# Successive replacements in a minibinder against a DUF3168 protein

The target was a DUF3168 domain-containing protein from Sphingomonadales.

Target sequence: MSDAAQTVRTALVAALQGEPVLDGVAVYGADAPAGVLPRIEVGEPASSDWSTKSWQGRELRTAIVVRVAGGQSDRLAAMRAAAEQAGETLGRDLPGWRVVSALFLRSRTVEQKGIRALVVEHRIRVMEVA

Starting binder: SALAALIKELKSRLKAELDELKKEFGISADIEFELDEDGGYLIKVKINNPVEEKKEKKFYDKVEDLIDEAAEELEEAISQ

The two are predicted to dock like this:
Amino acid sequence: MSDAAQTVRTALVAALQGEPVLDGVAVYGADAPAGVLPRIEVGEPASSDWSTKSWQGRELRTAIVVRVAGGQSDRLAAMRAAAEQAGETLGRDLPGWRVVSALFLRSRTVEQKGIRALVVEHRIRVMEVA
Amino acid sequence: SALAALIKELKSRLKAELDELKKEFGISADIEFELDEDGGYLIKVKINNPVEEKKEKKFYDKVEDLIDEAAEELEEAISQ
């Protein structure tokens, strides 16, 4: 039985890696190396119980972080769109879990040390399947 | 089949209800949903315009209410 948070994280990385618009953009989950730009990182989801008496479920708050150097802002719009659509791209049937909902919540820009970052948040609910 | 026909009808009604909800809230959104023959469902929403956080929450609550109602009708039919 795979952990729901890690299962969804892995699926989001795969969905983003499959986007043709992200050609030349490194996409990472766990163990992202330093220094590569432009890049997208899928953070470890925050997880909480979303179960009924009948089945086990998890509610996940996910963060997809898009990073570009200040001189690479021309790629930002396409990277933002792909990250915001990741919930739509995410498959329903994941190993050990089935996606019930995927809601885009927000995206916001932060800037740090000459690097532009965009944080894209979703709320994803999954139910455990046998 | 009777079940497939019901699902088609429920999805048609749900689409209309969701379209009206988008108009009511002034929200542009991509909405994907499914109703499954086993009583399960899927709902995916991506809002495309800026929306106040409180309004967004109300919208999502109502979207979830609509899919829940459709799923309950389906579940009752499955139980027949």
């Amino acid at each position: 039985m795979s952990d729901a948070a890690q299962t969804v994280r892995t699926a989001l990385v795969a969905a983003l890696q499959g986007e043709p618009v992200l050609d030349g953009v490194a996409v990472y989950g766990a163990d992202a190396p330093a220094g590569v730009l432009p890049r997208i990182e899928v953070g470890e989801p925050a997880s909480s119980d979303w179960s009924t008496k009948s089945w086990q479920g998890r509610e996940l708050r996910t963060a997809i972080v898009v990073r570009v150097a200040g001189g690479q802002s021309d790629r930002l719009a396409a990277m933002r769109a792909a990250a915001e659509q990741a919930g739509e791209t995410l498959g329903r049937d994941l190993p050990g879990w089935r996606v019930v909902s995927a809601l885009f919540l927000r995206s916001r820009t932060v800037e740090q040390k000459g690097i532009r970052a965009l944080v894209v948040e979703h709320r994803i609910r999954v139910m455990e399947v046998a | 089949s009777a079940l497939a026909a019901l699902i088609k009808e429920l999805k048609s009604r749900l689409k209309a209800e969701l379209d009206e909800l988008k108009k009511e809230f002034g929200i542009s959104a991509d909405i994907e949903f499914e109703l499954d023959e086993d009583g399960g469902y899927l709902i995916k929403v991506k809002i495309n315009n800026p929306v106040e956080e409180k309004k967004e929450k109300k919208f999502y609550d109502k979207v979830e209410d609509l899919i829940d109602e459709a799923a309950e009708e389906l579940e009752e039919a499955i139980s027949q």

All structures and binding effects described here were computed, not measured at the bench.

## 1. D30→R and Y41→L

In the binder's first strand, D30 sat near the like-charged target E88. In the second, Y41 lay against target V100 and made a backbone hydrogen bond to R92. The predicted effect on binding was strongly unfavorable, and the starting design remained the incumbent. No reliable complex emerged, so any relief of repulsion was evidently not enough.

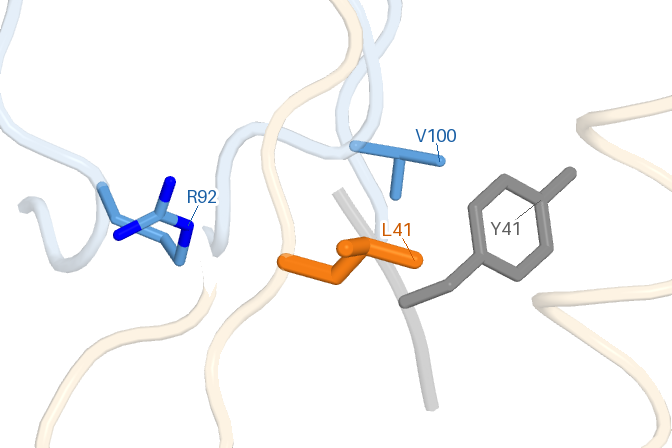
Y41→L near target R92 and V100, with the old side chain gray, the new one orange and target residues blue. Throughout, dashed lines are the polar contacts of just the one model drawn; the discussion ignores those that don't recur across predictions.

## 2. Y41→I and L42→W

This mutant changed Y41 and its neighbor L42, which rested against target R92, V99 and V100. Its predicted affinity came out far behind the incumbent's, with no dependable placement. Tryptophan may have been too bulky, although losing the tyrosine could also explain it.

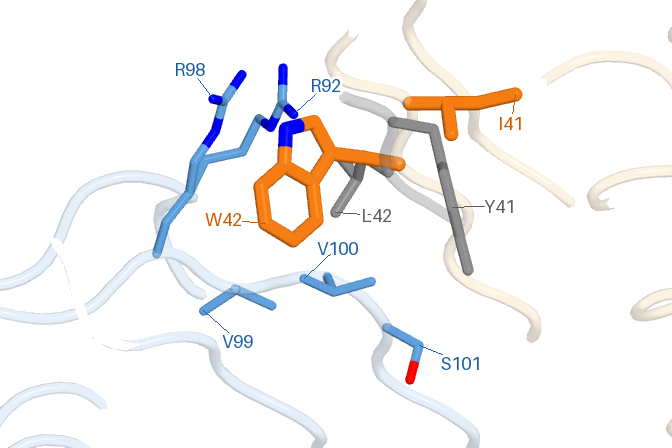
L42→W and Y41→I, overlaid on the earlier pose, near target R92 and R98 through S101.

## 3. K11→R and E64→F

K11, in the binder's first helix, had no steady target contact, while E64, in the second, formed salt bridges with target R123 and R125. The replacements left the modelled hold much looser, and the pose uncertain. Phenylalanine cannot balance those arginines' charge, which I suspect mattered most.

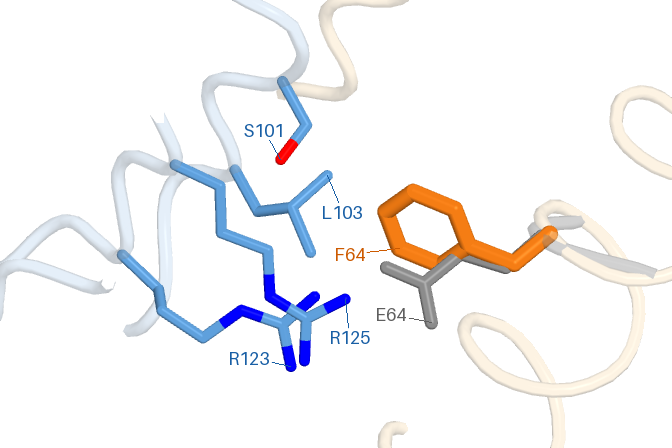
E64→F, overlaid on the earlier pose, near target S101, L103, R123 and R125.

## 4. G40→A and V45→A

Both positions lay in the binder's second strand. G40 made no lasting contact; V45 paired backbone to backbone with target A102 and F104 and leaned on L103. This mutant was predicted to be the stronger binder and became the incumbent.

A45 kept the backbone bonds without the L103 contact, and A40 grazed target R98. Binder E34 gained a salt bridge to R92, and Y60 settled against F104. The binder lost its D36 bridge to R98 and its hydrogen bonds from Y41 to R92 and K44 to G87. A smaller residue 45 may have let the strands seat better, though A40 could have contributed.

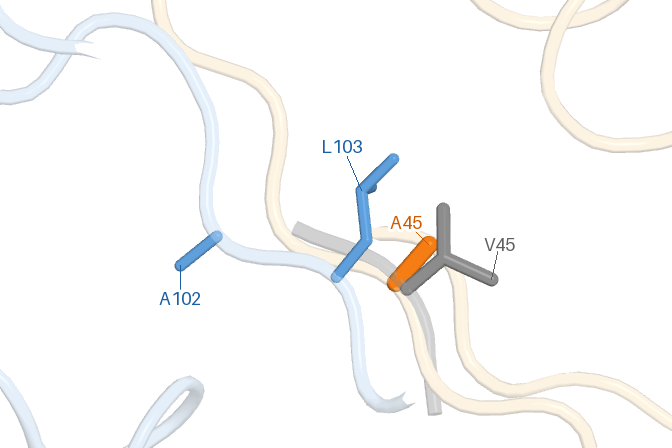
V45→A beside target A102 and L103.

## 5. I43→V and E53→Y

Binder I43 shared backbone hydrogen bonds with target V100 and A102 and touched S101, while E53, in the second helix, bridged to target R106. The pair was predicted to hinder binding severely, and no clear pose formed. Valine suits a strand, making the lost charge my first suspect.

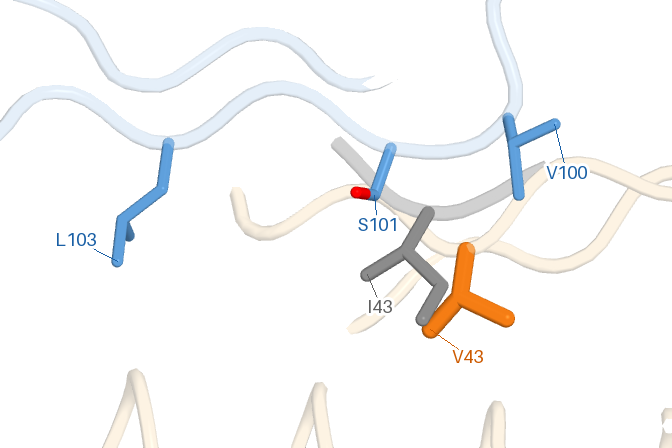
I43→V near target V100, S101 and L103.

## 6. D38→Y and I43→F

Here I43 changed together with D38, a binder loop residue that only brushed target R98. The computed effect was heavily unfavorable, with no trustworthy docking. With both smaller and larger residues faring badly, position 43 may favor isoleucine's shape, but neither was tested alone.

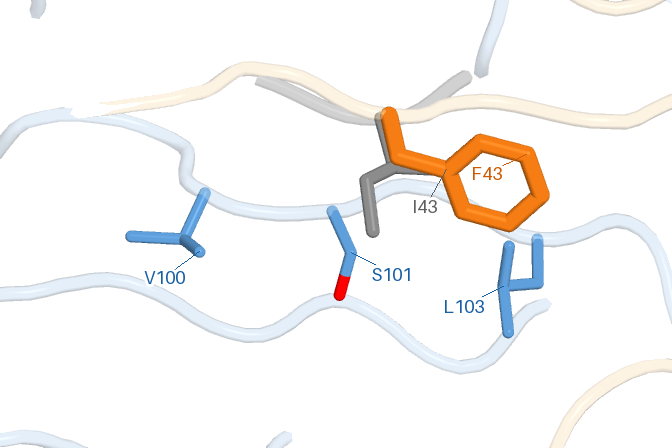
I43→F, overlaid on the earlier pose, near target V100, S101 and L103.

## 7. I7→V and E52→D

Neither I7, in the binder's first helix, nor E52, in a loop, consistently touched the target. The mutant's predicted affinity came out ahead, and it took over as incumbent. Both new residues also stayed clear of the interface. Binder K44 gained contact with target G87, but that hardly explained the improvement.

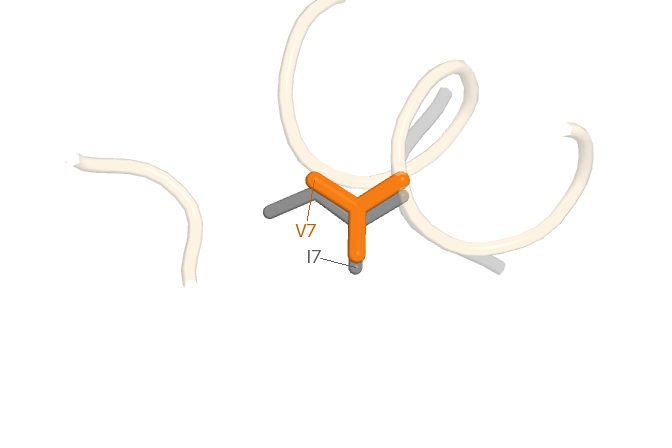
I7→V, with no target residue close enough to draw.

## 8. K44→P and D61→Q

K44, in the binder's pairing strand, lay along target G87 and E88 and hydrogen-bonded to the backbones of E88 and L90. Helical D61 just reached target R123. The expected hold became far looser, and the model could not settle on a pose. Proline lacks lysine's hydrogen-bonding amine and probably also distorted the strand.

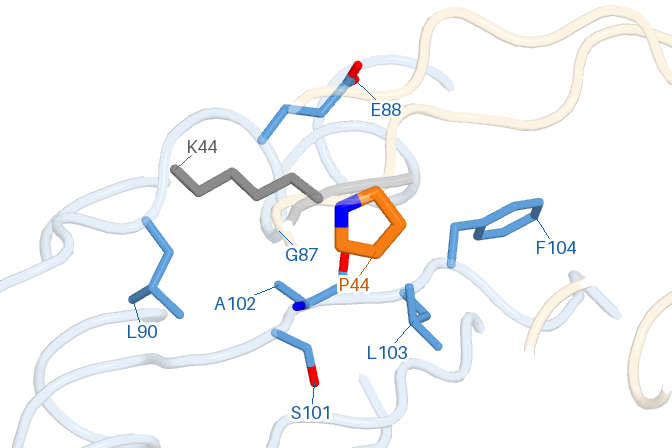
K44→P, overlaid on the earlier pose, near target G87, E88, L90 and S101 through F104.

## 9. K44→E and E53→K

These replacements reversed two binder charges, at K44 beside target E88 and at E53 opposite target R106. The mutant was predicted to be a much weaker binder, without a convincing complex. Each new residue would have faced its own charge, so repulsion was plausible at both sites.

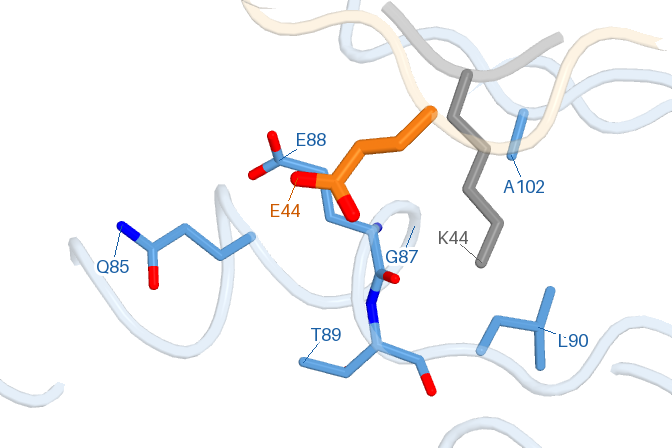
K44→E, overlaid on the earlier pose, near target Q85, G87 through L90 and A102.

## 10. K44→N and K46→L

Alongside K44, binder K46 had bridged to target E84 and contacted Q85, E88 and F104. Replacing both was predicted to hurt binding greatly, and left the placement unresolved. This acidic patch lost two positive partners, and asparagine was probably too short to reach the backbone that K44 bound.

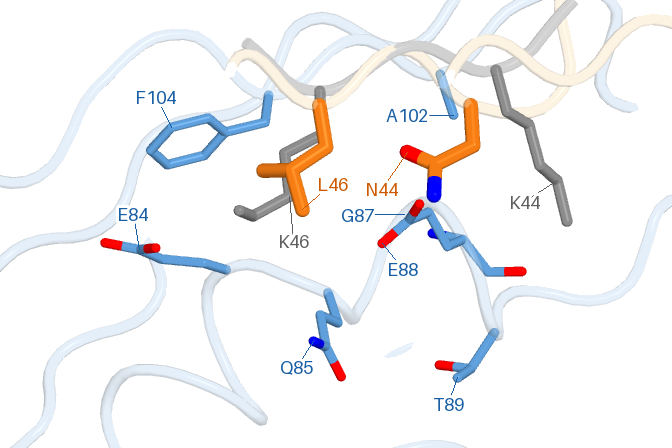
K44→N and K46→L, overlaid on the earlier pose, near target E84, Q85, G87 through T89, A102 and F104.

## 11. E53→W and E64→D

Binder E53 paired with target R106, while E64 by now bonded to target S101 as well as R123 and R125. The modelled effect was sharply unfavorable, yielding no credible pose. Tryptophan removed one charge, and aspartate kept the other on a shorter arm, perhaps out of reach.

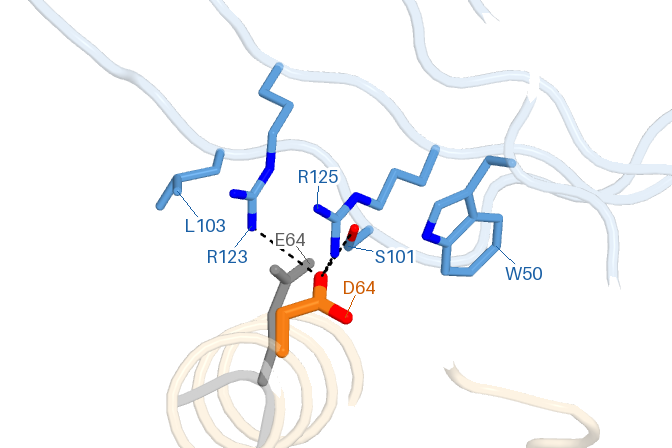
E64→D near target W50, S101, L103, R123 and R125.

## 12. L42→D and K44→N

The binder's L42 covered target V99 and V100, and K44 held the backbone of target E88 and L90. Predicted affinity fell far behind the incumbent's, and the docking was doubtful. Burying aspartate against valines is costly, although K44→N could have been responsible by itself.

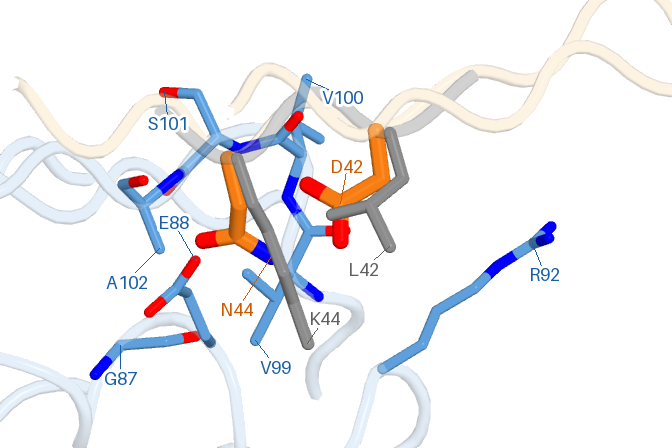
K44→N and L42→D, overlaid on the earlier pose, near target G87, E88, R92 and V99 through A102.

## 13. D30→A and E56→D

Binder D30 still sat near target E88, and helical E56 lay against target L105 while bridging to R106. The computed hold loosened greatly, with no well-defined complex. Shortening E56 may have compromised both contacts, or D30 may have had a role its contacts did not reveal.

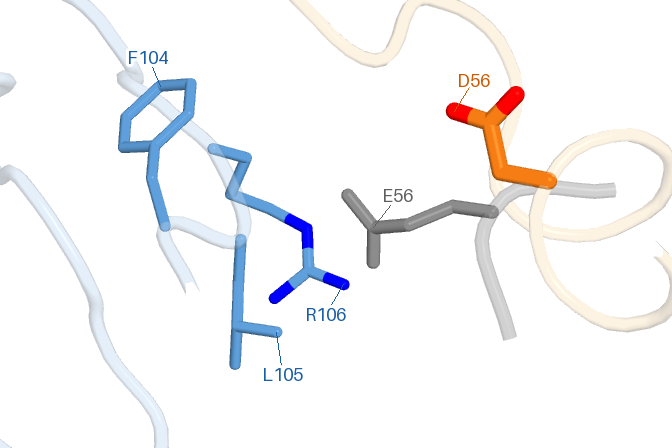
E56→D, overlaid on the earlier pose, near target F104, L105 and R106.

## 14. E53→R and E56→K

Both binder glutamates had formed salt bridges with target R106. The mutant was expected to be by far the weaker binder, and its pose shifted. R53 ended up near the like-charged target R80, while K56 found E84 and F104. Binder G39, A40 and I43 picked up target W55, M127 and L103, respectively, but E34 lost R92 and L42 lost V99. The glutamates had probably helped fix the original orientation.

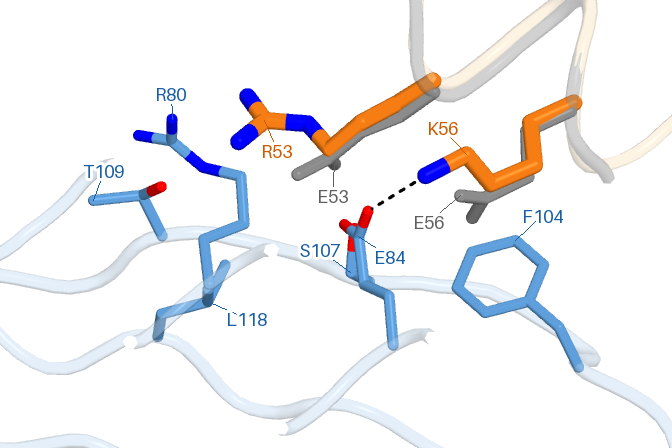
E53→R and E56→K, with the old binder overlaid on the new pose, near target R80, E84, F104, S107, T109 and L118.

## 15. K44→R and A45→L

Next to K44 and its bonds to target E88 and L90, binder A45 paired with the backbone of target A102 and F104. The replacements were predicted to hinder binding badly, and gave no assured pose. Arginine preserved the charge but perhaps not the fit, and leucine may have crowded the paired strands.

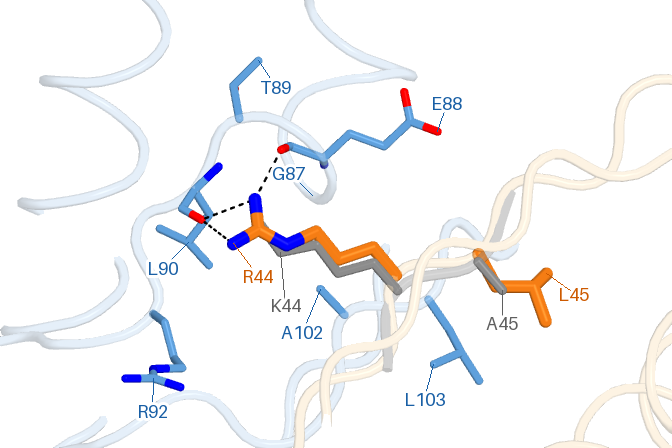
K44→R and A45→L near target G87 through L90, R92, A102 and L103.

## 16. A45→G and I78→L

Binder A45 engaged the target through its backbone, and I78, late in the second helix, had no stable contact. The predicted effect was favorable, and this mutant became the incumbent.

G45 retained the bonds to target A102 and F104, and binder D61 gained salt bridges with target R123 and R125. Binder D30 no longer sat near E88, and I43 lost its S101 contact. Trimming position 45 may have let the helix approach the arginines, though L78 cannot be excluded.

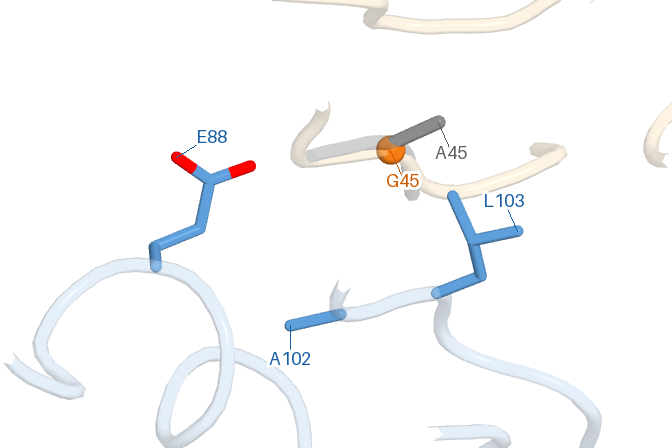
A45→G near target E88, A102 and L103.

## What this target wants

The best design was mutant 16, carrying I7→V, G40→A, V45→G, E52→D and I78→L. It was predicted to bind far better than the start, with a confidently modelled interface.

Final binder: SALAALVKELKSRLKAELDELKKEFGISADIEFELDEDGAYLIKGKINNPVDEKKEKKFYDKVEDLIDEAAEELEEALSQ

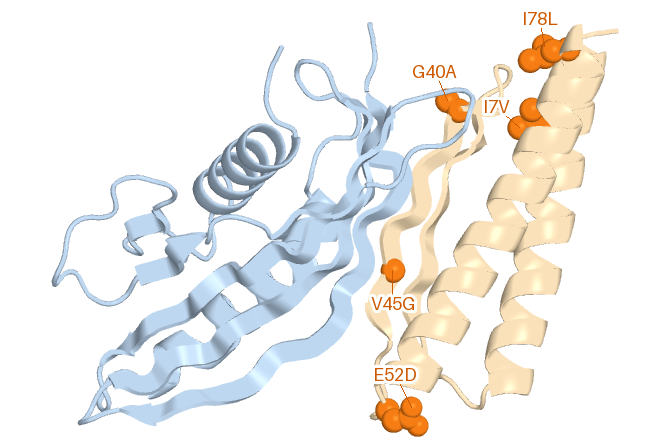
The final complex, with the target pale blue, the binder pale orange and side chains that differ from the start as orange spheres.

Because replacements came in pairs, individual preferences remain inferences. The predictions favor a binder strand pairing with target V100, A102 and F104 through positions 43 and 45, with isoleucine at 43 and a very small residue at 45. Binder Y41 and L42 cover the nonpolar patch around target V100, and Y60 covers L103 through L105.

Around that core, they favor matched charges: binder lysines at 44 and 46 toward target E88 and E84, glutamates at 53 and 56 toward R106, D61 and E64 toward R123 and R125, and E34 and D36 toward R92. They argue against replacing K44, adding bulk or proline to the pairing strand, and shortening, neutralizing or reversing the glutamates that face the target's arginines.